# Shaping a minibinder for a Bacillaceae PH domain-containing protein

The starting design is a helical minibinder of 94 residues, set against the strands and loops of a PH domain-containing protein from Bacillaceae. All structures and binding effects described here come from computation, not from experiment.

Target sequence: MQVTTQQIKQMLKEDEQLLATRRCSLLTYIFTFTPRPGVLAATTERLMFVGDYLIQPGELVETYDYTTIQKFRLKRGLFYPRFSLKVKGDQVQFKYLSDSQPQAFIELVNAQRKHVR

Starting binder: QSIVDIVIEIVEIKREEYDIDALELLELVLMMGLTKEEIIEVGDKVAERYGNESAKAIAEFLKNNPIKEFKYEDIDKVFKYIKENGVDPYDPIQ

The binder's first two helices and the loop between them meet the target's stretch from Arg73 to Arg82. Binder Glu17, Asp19, Asp21 and Glu24 form salt bridges with target Arg76, Arg73, Lys75 and Arg82, respectively. Binder Lys14 and Tyr18 rest on target Leu78, and binder Glu27, Leu28 and Met31 on target Phe79. Farther along, binder Tyr72 in helix 5 touches target Phe33, while the loop carrying binder Asp88 and Tyr90 reaches target Gln91 and Gln93. Each round mutates the binder and is compared with the best design so far.

1. How do Lys14→Leu and Leu28→Val together alter the interaction with the target? The predicted interaction is diminished, and both are dropped. Binder Lys14 in helix 1 lies against target Leu78, and binder Leu28 in helix 2 against target Phe79. The variant cannot be placed reliably. Shorter side chains may fail to reach this hydrophobic pair, but neither mutation can be blamed individually.

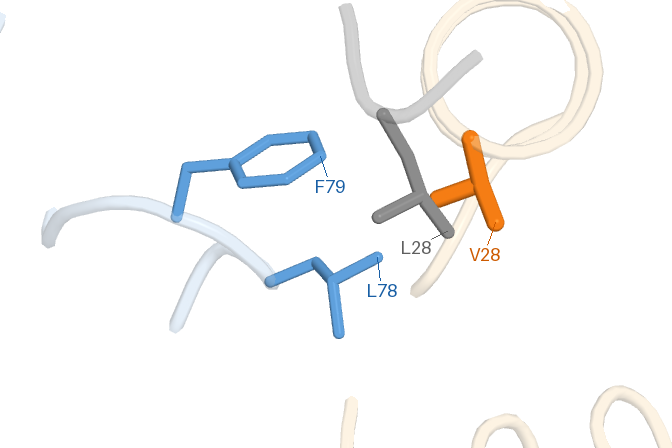
Leu28→Val near target Leu78 and Phe79, with the old side chain gray, the new one orange and target residues blue, as in all close-ups. In every panel, a dashed line is a polar contact in that particular model; only those that persist from model to model count as bonds in the text.

2. What is the expected binding outcome of Tyr90→Arg? Binding is likely impaired, so tyrosine stays. This binder loop residue packs against target Gln91 and Gln93 and hydrogen-bonds through its backbone to target Lys75. With arginine, the binder's position becomes uncertain. Trading a flat ring for a flexible positive group beside that lysine probably costs packing and adds repulsion.

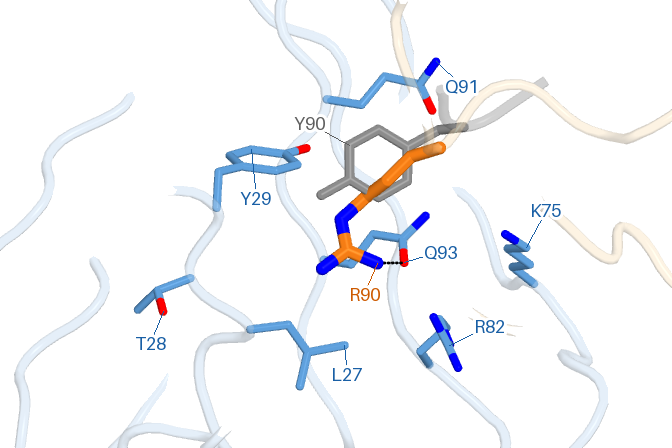
Tyr90→Arg with target Lys75, Gln91 and Gln93.

3. Does Glu24→Arg give the binder better affinity? No, predicted affinity is far poorer, and the mutation is discarded. Binder Glu24 in helix 2 forms a salt bridge with target Arg82, packs against target Gly77 and Leu78, and hydrogen-bonds to the latter's backbone. No dependable complex emerges with arginine, which presumably turns attraction into repulsion and cannot accept the hydrogen bond.

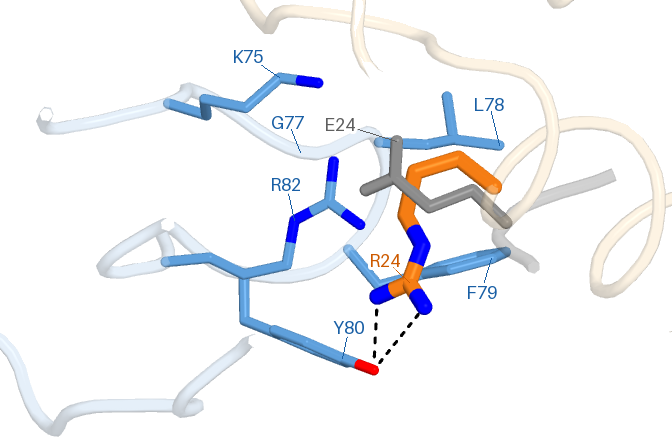
Glu24→Arg with target Gly77, Leu78 and Arg82.

4. Is Leu23→Arg likely to harm binding? Yes, it is likely harmful, and leucine is retained. Binder Leu23 in helix 2 leans on target Arg82. The variant's placement is too uncertain for its contacts to be read, but setting one arginine beside another is a plausible cause.

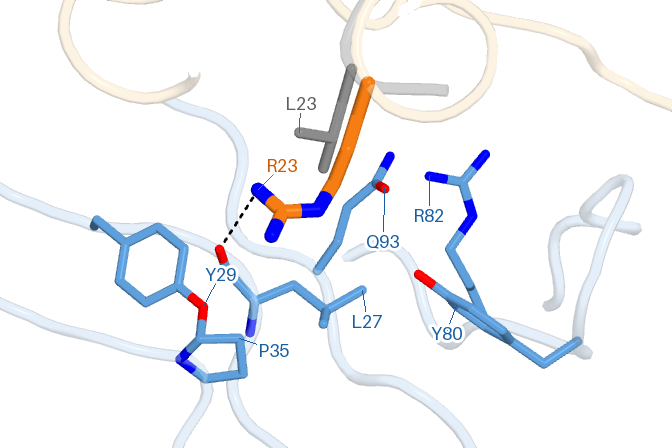
Leu23→Arg with target Leu27, Tyr80 and Arg82.

5. Does the Asp19→Glu variant still hold onto the target as well? Yes, it is predicted to hold even better, and it becomes the best design so far. In the binder's loop after helix 1, either acid bridges to target Arg73, packs against target Lys75 and shares a backbone hydrogen bond with target Arg76. These unchanged contacts do not explain the gain, although the longer glutamate might reach its partner with less strain.

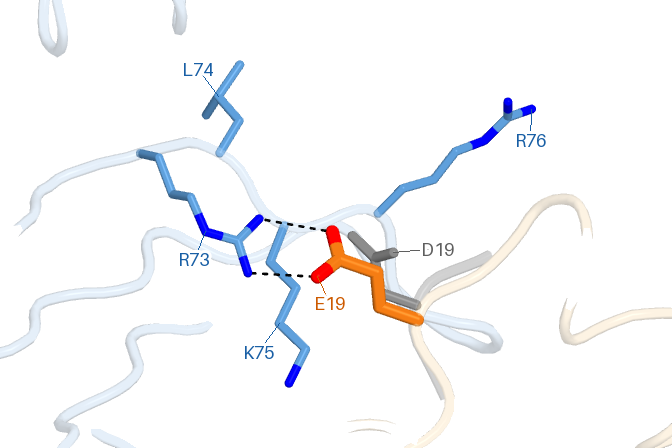
Asp19→Glu with target Arg73, Lys75 and Arg76.

6. Is Glu24→Lys an upgrade or a downgrade? It is a large predicted downgrade and is rejected. Binder Glu24 now hydrogen-bonds to the backbone of both target Leu78 and Phe79 while bridging to target Arg82. Lysine leaves the binding arrangement unresolved. Two different basic residues have fared badly here, which suggests that the site needs negative charge.

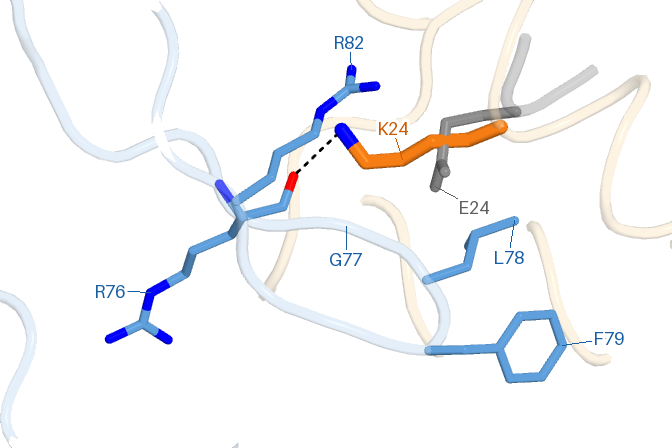
Glu24→Lys with target Leu78, Phe79 and Arg82.

7. How does Ile75→Asn alter the interaction? The modelled interaction is greatly diminished, so isoleucine stays. In the best design so far, binder Ile75 in helix 5 packs against target Phe33. The asparagine variant has no trustworthy placement. A small polar side chain probably covers that ring poorly and may also unsettle the binder's own packing.

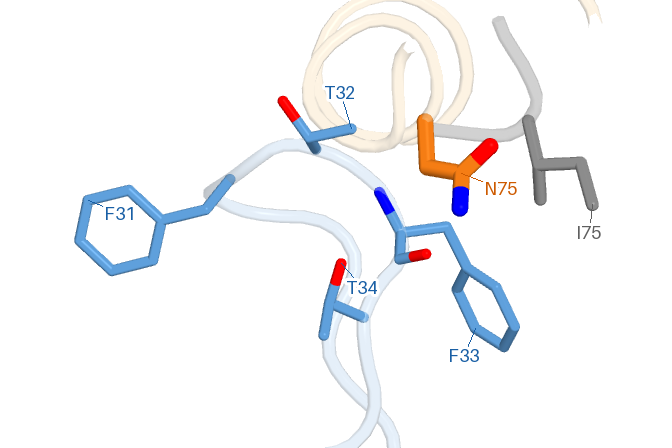
Ile75→Asn, overlaid on the earlier design's pose, with target Thr32 and Phe33.

8. What binding outcome is expected from Ile75→Tyr? It is likely comparable, and isoleucine is again kept. Tyrosine gives up the contact with target Phe33 and only grazes target Thr32. That particular contact therefore seems dispensable. What isoleucine and tyrosine share, and asparagine lacks, is a sizeable nonpolar surface.

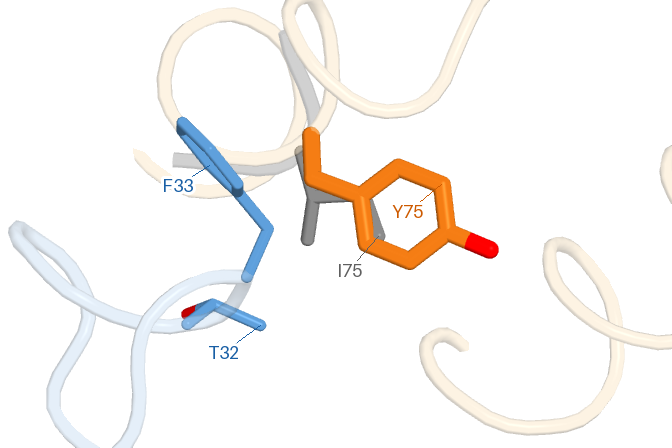
Ile75→Tyr with target Thr32 and Phe33.

9. Does Glu84→Lys give better affinity? Yes, predicted affinity is better, and the mutation is carried forward. Neither side chain at this helix 5 position makes lasting contact with the target. Elsewhere, binder Glu24 gains a salt bridge to target Lys75, and binder Glu19 trades its packing on that lysine and its backbone bond to target Arg76 for a backbone bond to the lysine. Binder Lys14 leaves target Leu78. The benefit appears indirect, and these shifts do not establish its cause.

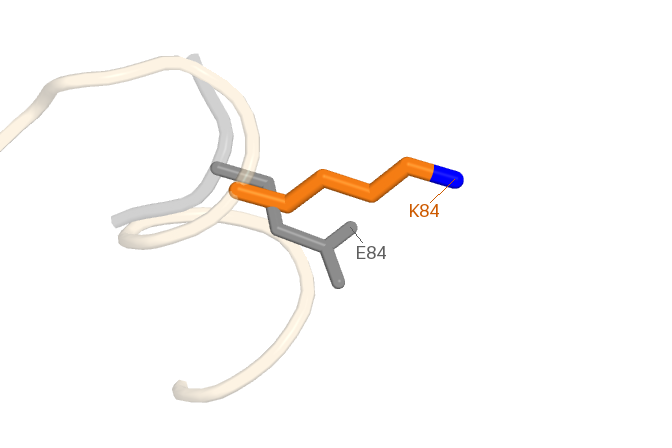
Glu84→Lys, with no target residue close enough to be drawn.

10. Is Leu23→Arg likely to be harmful now that the binder carries Glu19 and Lys84? Yes, it is again likely harmful and is dropped. Binder Leu23 packs against target Phe33 and Arg82, whereas arginine touches target Leu27 and brings its positive charge close to target Arg82. Binder Tyr72 also loses target Phe33, and the contacts that shifted in round 9 revert. This supports the repulsion suspected in round 4.

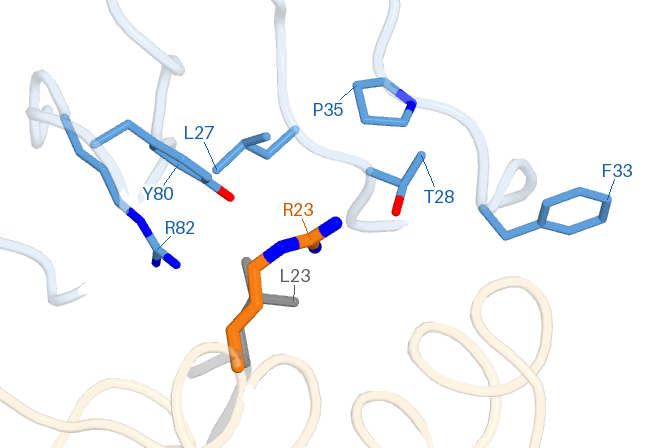
Leu23→Arg with target Leu27, Phe33 and Arg82.

11. With Ile13→Glu and Glu19→Asp, does the binder hold on as well as before? No, it is predicted to hold far less well, and neither is kept. Binder position 13 in helix 1 makes no stable target contact with either side chain. Binder Asp19 keeps the bridge to target Arg73 and resumes its original contacts with target Lys75 and Arg76. The contacts do not account for so large a loss. Undoing round 5 may contribute, as may a charge that disturbs the binder's fold, but the two cannot be separated.

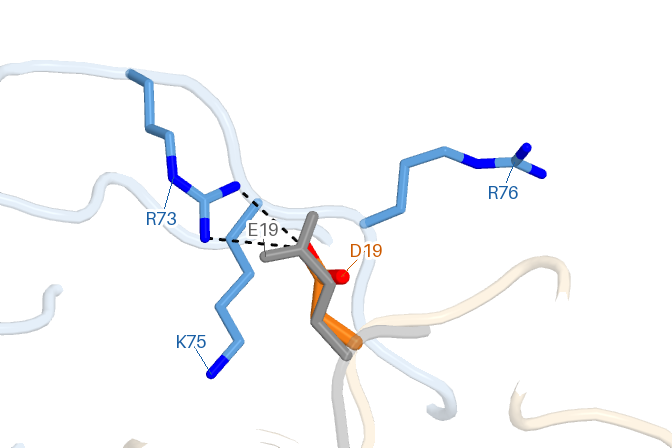
Glu19→Asp with target Arg73, Lys75 and Arg76.

12. Is Asp76→Met an upgrade or a downgrade? It is a predicted downgrade, so aspartate remains. Binder Asp76 in helix 5 sits against target Thr32 and Phe33, while methionine touches target Tyr29, Ile30 and Phe33. Among other shifts, binder Leu23 loses target Arg82 and binder Glu24 loses its bridge to target Lys75. The longer side chain may nudge the binder aside, offsetting the added hydrophobic contact.

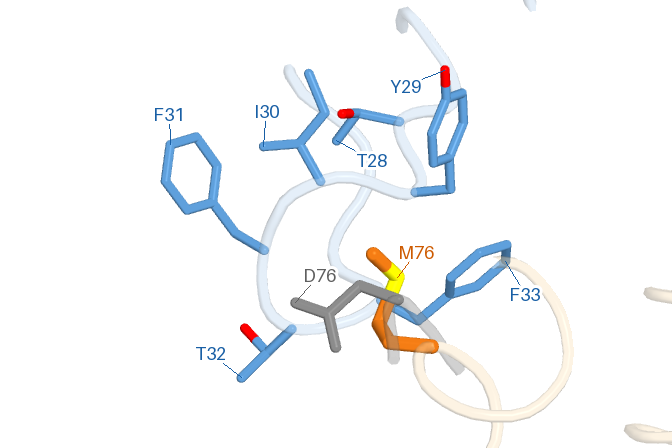
Asp76→Met with target Tyr29, Ile30, Thr32 and Phe33.

13. How does Asp88→His alter the interaction? The predicted interaction is enhanced, and this variant becomes the best design so far. Binder Asp88, in the loop after helix 5, hydrogen-bonds to target Gln91. Histidine packs against that glutamine and hydrogen-bonds to both its backbone and target Asp90. Binder Tyr90 gains contact with target Val92 and binder Asp91 bonds to target Gln91, although binder Leu23 leaves target Arg82. A ring that can donate hydrogen bonds probably suits the target's aspartate better than another acid does.

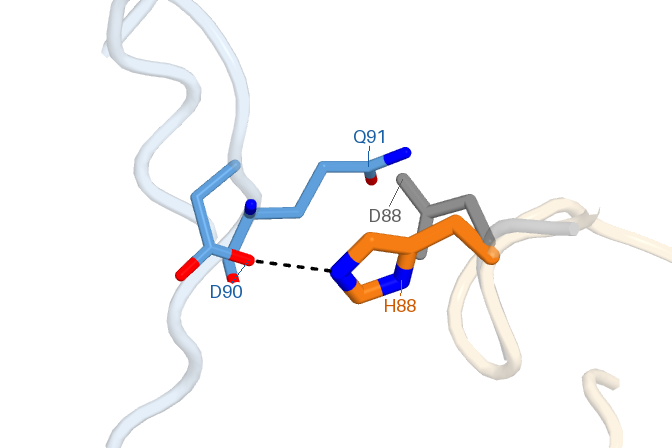
Asp88→His with target Asp90 and Gln91.

14. What is the expected outcome of His88→Tyr? Binding is likely much impaired, and histidine stays. Binder His88 engages both target Asp90 and Gln91, whereas the tyrosine variant has no well-defined position on the target. An aromatic ring alone seems insufficient, so histidine's compact shape and the placement of its nitrogens probably matter.

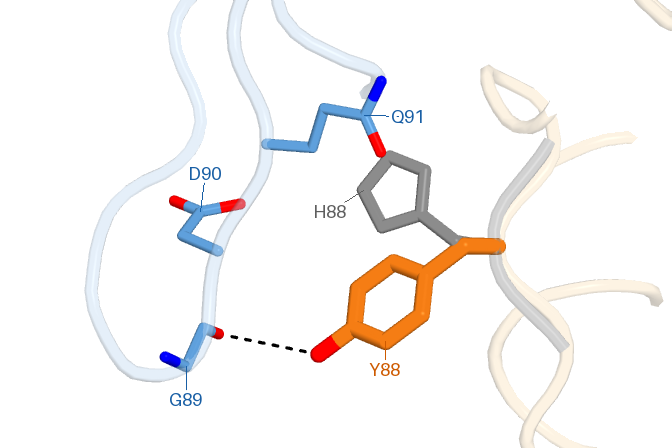
His88→Tyr with target Gly89, Asp90 and Gln91.

15. Does Lys83→Arg give better affinity? No, predicted affinity is far poorer, and lysine is kept. Binder Lys83 in helix 5 forms a salt bridge with target Asp90, but arginine rests on target Tyr29 instead. New contacts elsewhere, including a bridge from binder Glu27 to target Lys95, do not make up the loss. The charge is unchanged, so the geometry of the original bridge is probably what counts.

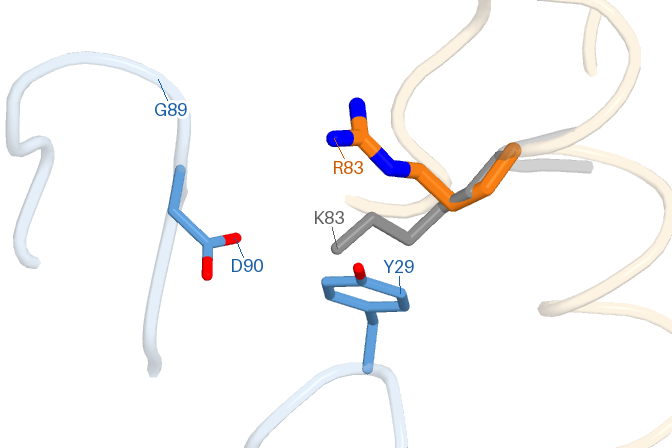
Lys83→Arg with target Tyr29 and Asp90.

16. Is Asp91→Glu likely to be harmful? Yes, binding is expected to suffer, and aspartate is retained. Either acid at this binder loop position hydrogen-bonds to target Gln91, but with glutamate, binder Leu23 and Asp76 both lose touch with target Phe33. Keeping the bond with a longer side chain may shift the binder slightly.

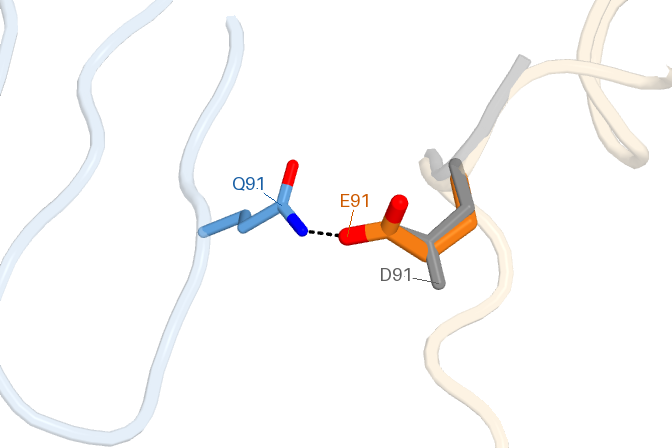
Asp91→Glu with target Gln91.

17. With Glu24→Asp and Pro92→Thr, does the binder still hold on as well? Yes, it is predicted to hold even better, and both are kept. Binder Asp24 gives up the bridge to target Lys75 but retains the bridge to target Arg82, the packing against target Gly77 and Leu78, and the bond to the Leu78 backbone. In the binder's last loop, Pro92 has no regular target contact, and threonine just brushes target Lys75. Among other shifts, binder Glu17 packs against target Arg76, and binder Glu19 regains its backbone bond to that arginine. A shorter acid or a freer loop could help, but neither mutation can take the credit alone.

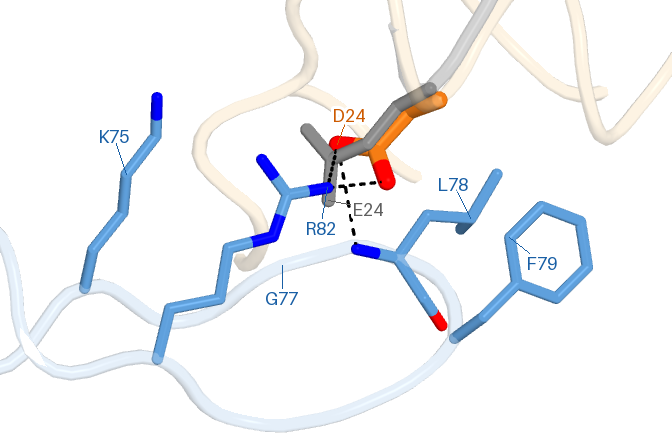
Glu24→Asp with target Lys75, Gly77, Leu78 and Arg82.

The best design overall carries Asp19→Glu, Glu24→Asp, Glu84→Lys, Asp88→His and Pro92→Thr. Its predicted binding is far better than the starting design's, and its interface is modelled with confidence.

Final binder: QSIVDIVIEIVEIKREEYEIDALDLLELVLMMGLTKEEIIEVGDKVAERYGNESAKAIAEFLKNNPIKEFKYEDIDKVFKYIKKNGVHPYDTIQ

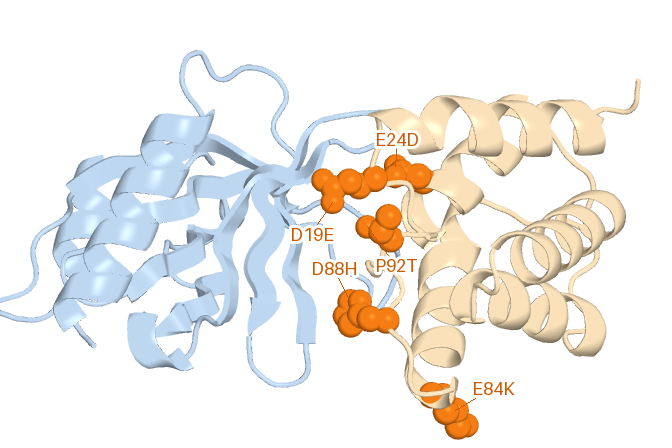
The final complex, with the target pale blue, the binder pale orange and side chains that differ from the start as orange spheres.

The predictions favor a binder that meets the target's Arg73, Lys75, Arg76 and Arg82 with acids at binder positions 17, 19, 21 and 24. Glutamate is preferred at 19, and either acid serves at 24. Nonpolar surface covers the target's hydrophobic loops: binder Lys14, Tyr18, Leu28 and Met31 lie over target Leu78 and Phe79, while binder Leu23 and Ile75 meet target Phe33. Tyrosine is tolerated at binder position 75. Around target Asp90, Gln91 and Gln93, the predictions favor a closely fitted set of binder Lys83, His88, Tyr90 and Asp91. They also favor lysine over glutamate at binder position 84, away from direct contact.

The predictions argue against positive charge at binder positions 23, 24 and 90, asparagine at 75 and methionine at 76. They also caution against enlarging a well-placed side chain on the strength of chemical similarity, as with arginine at binder position 83, tyrosine at 88 or glutamate at 91.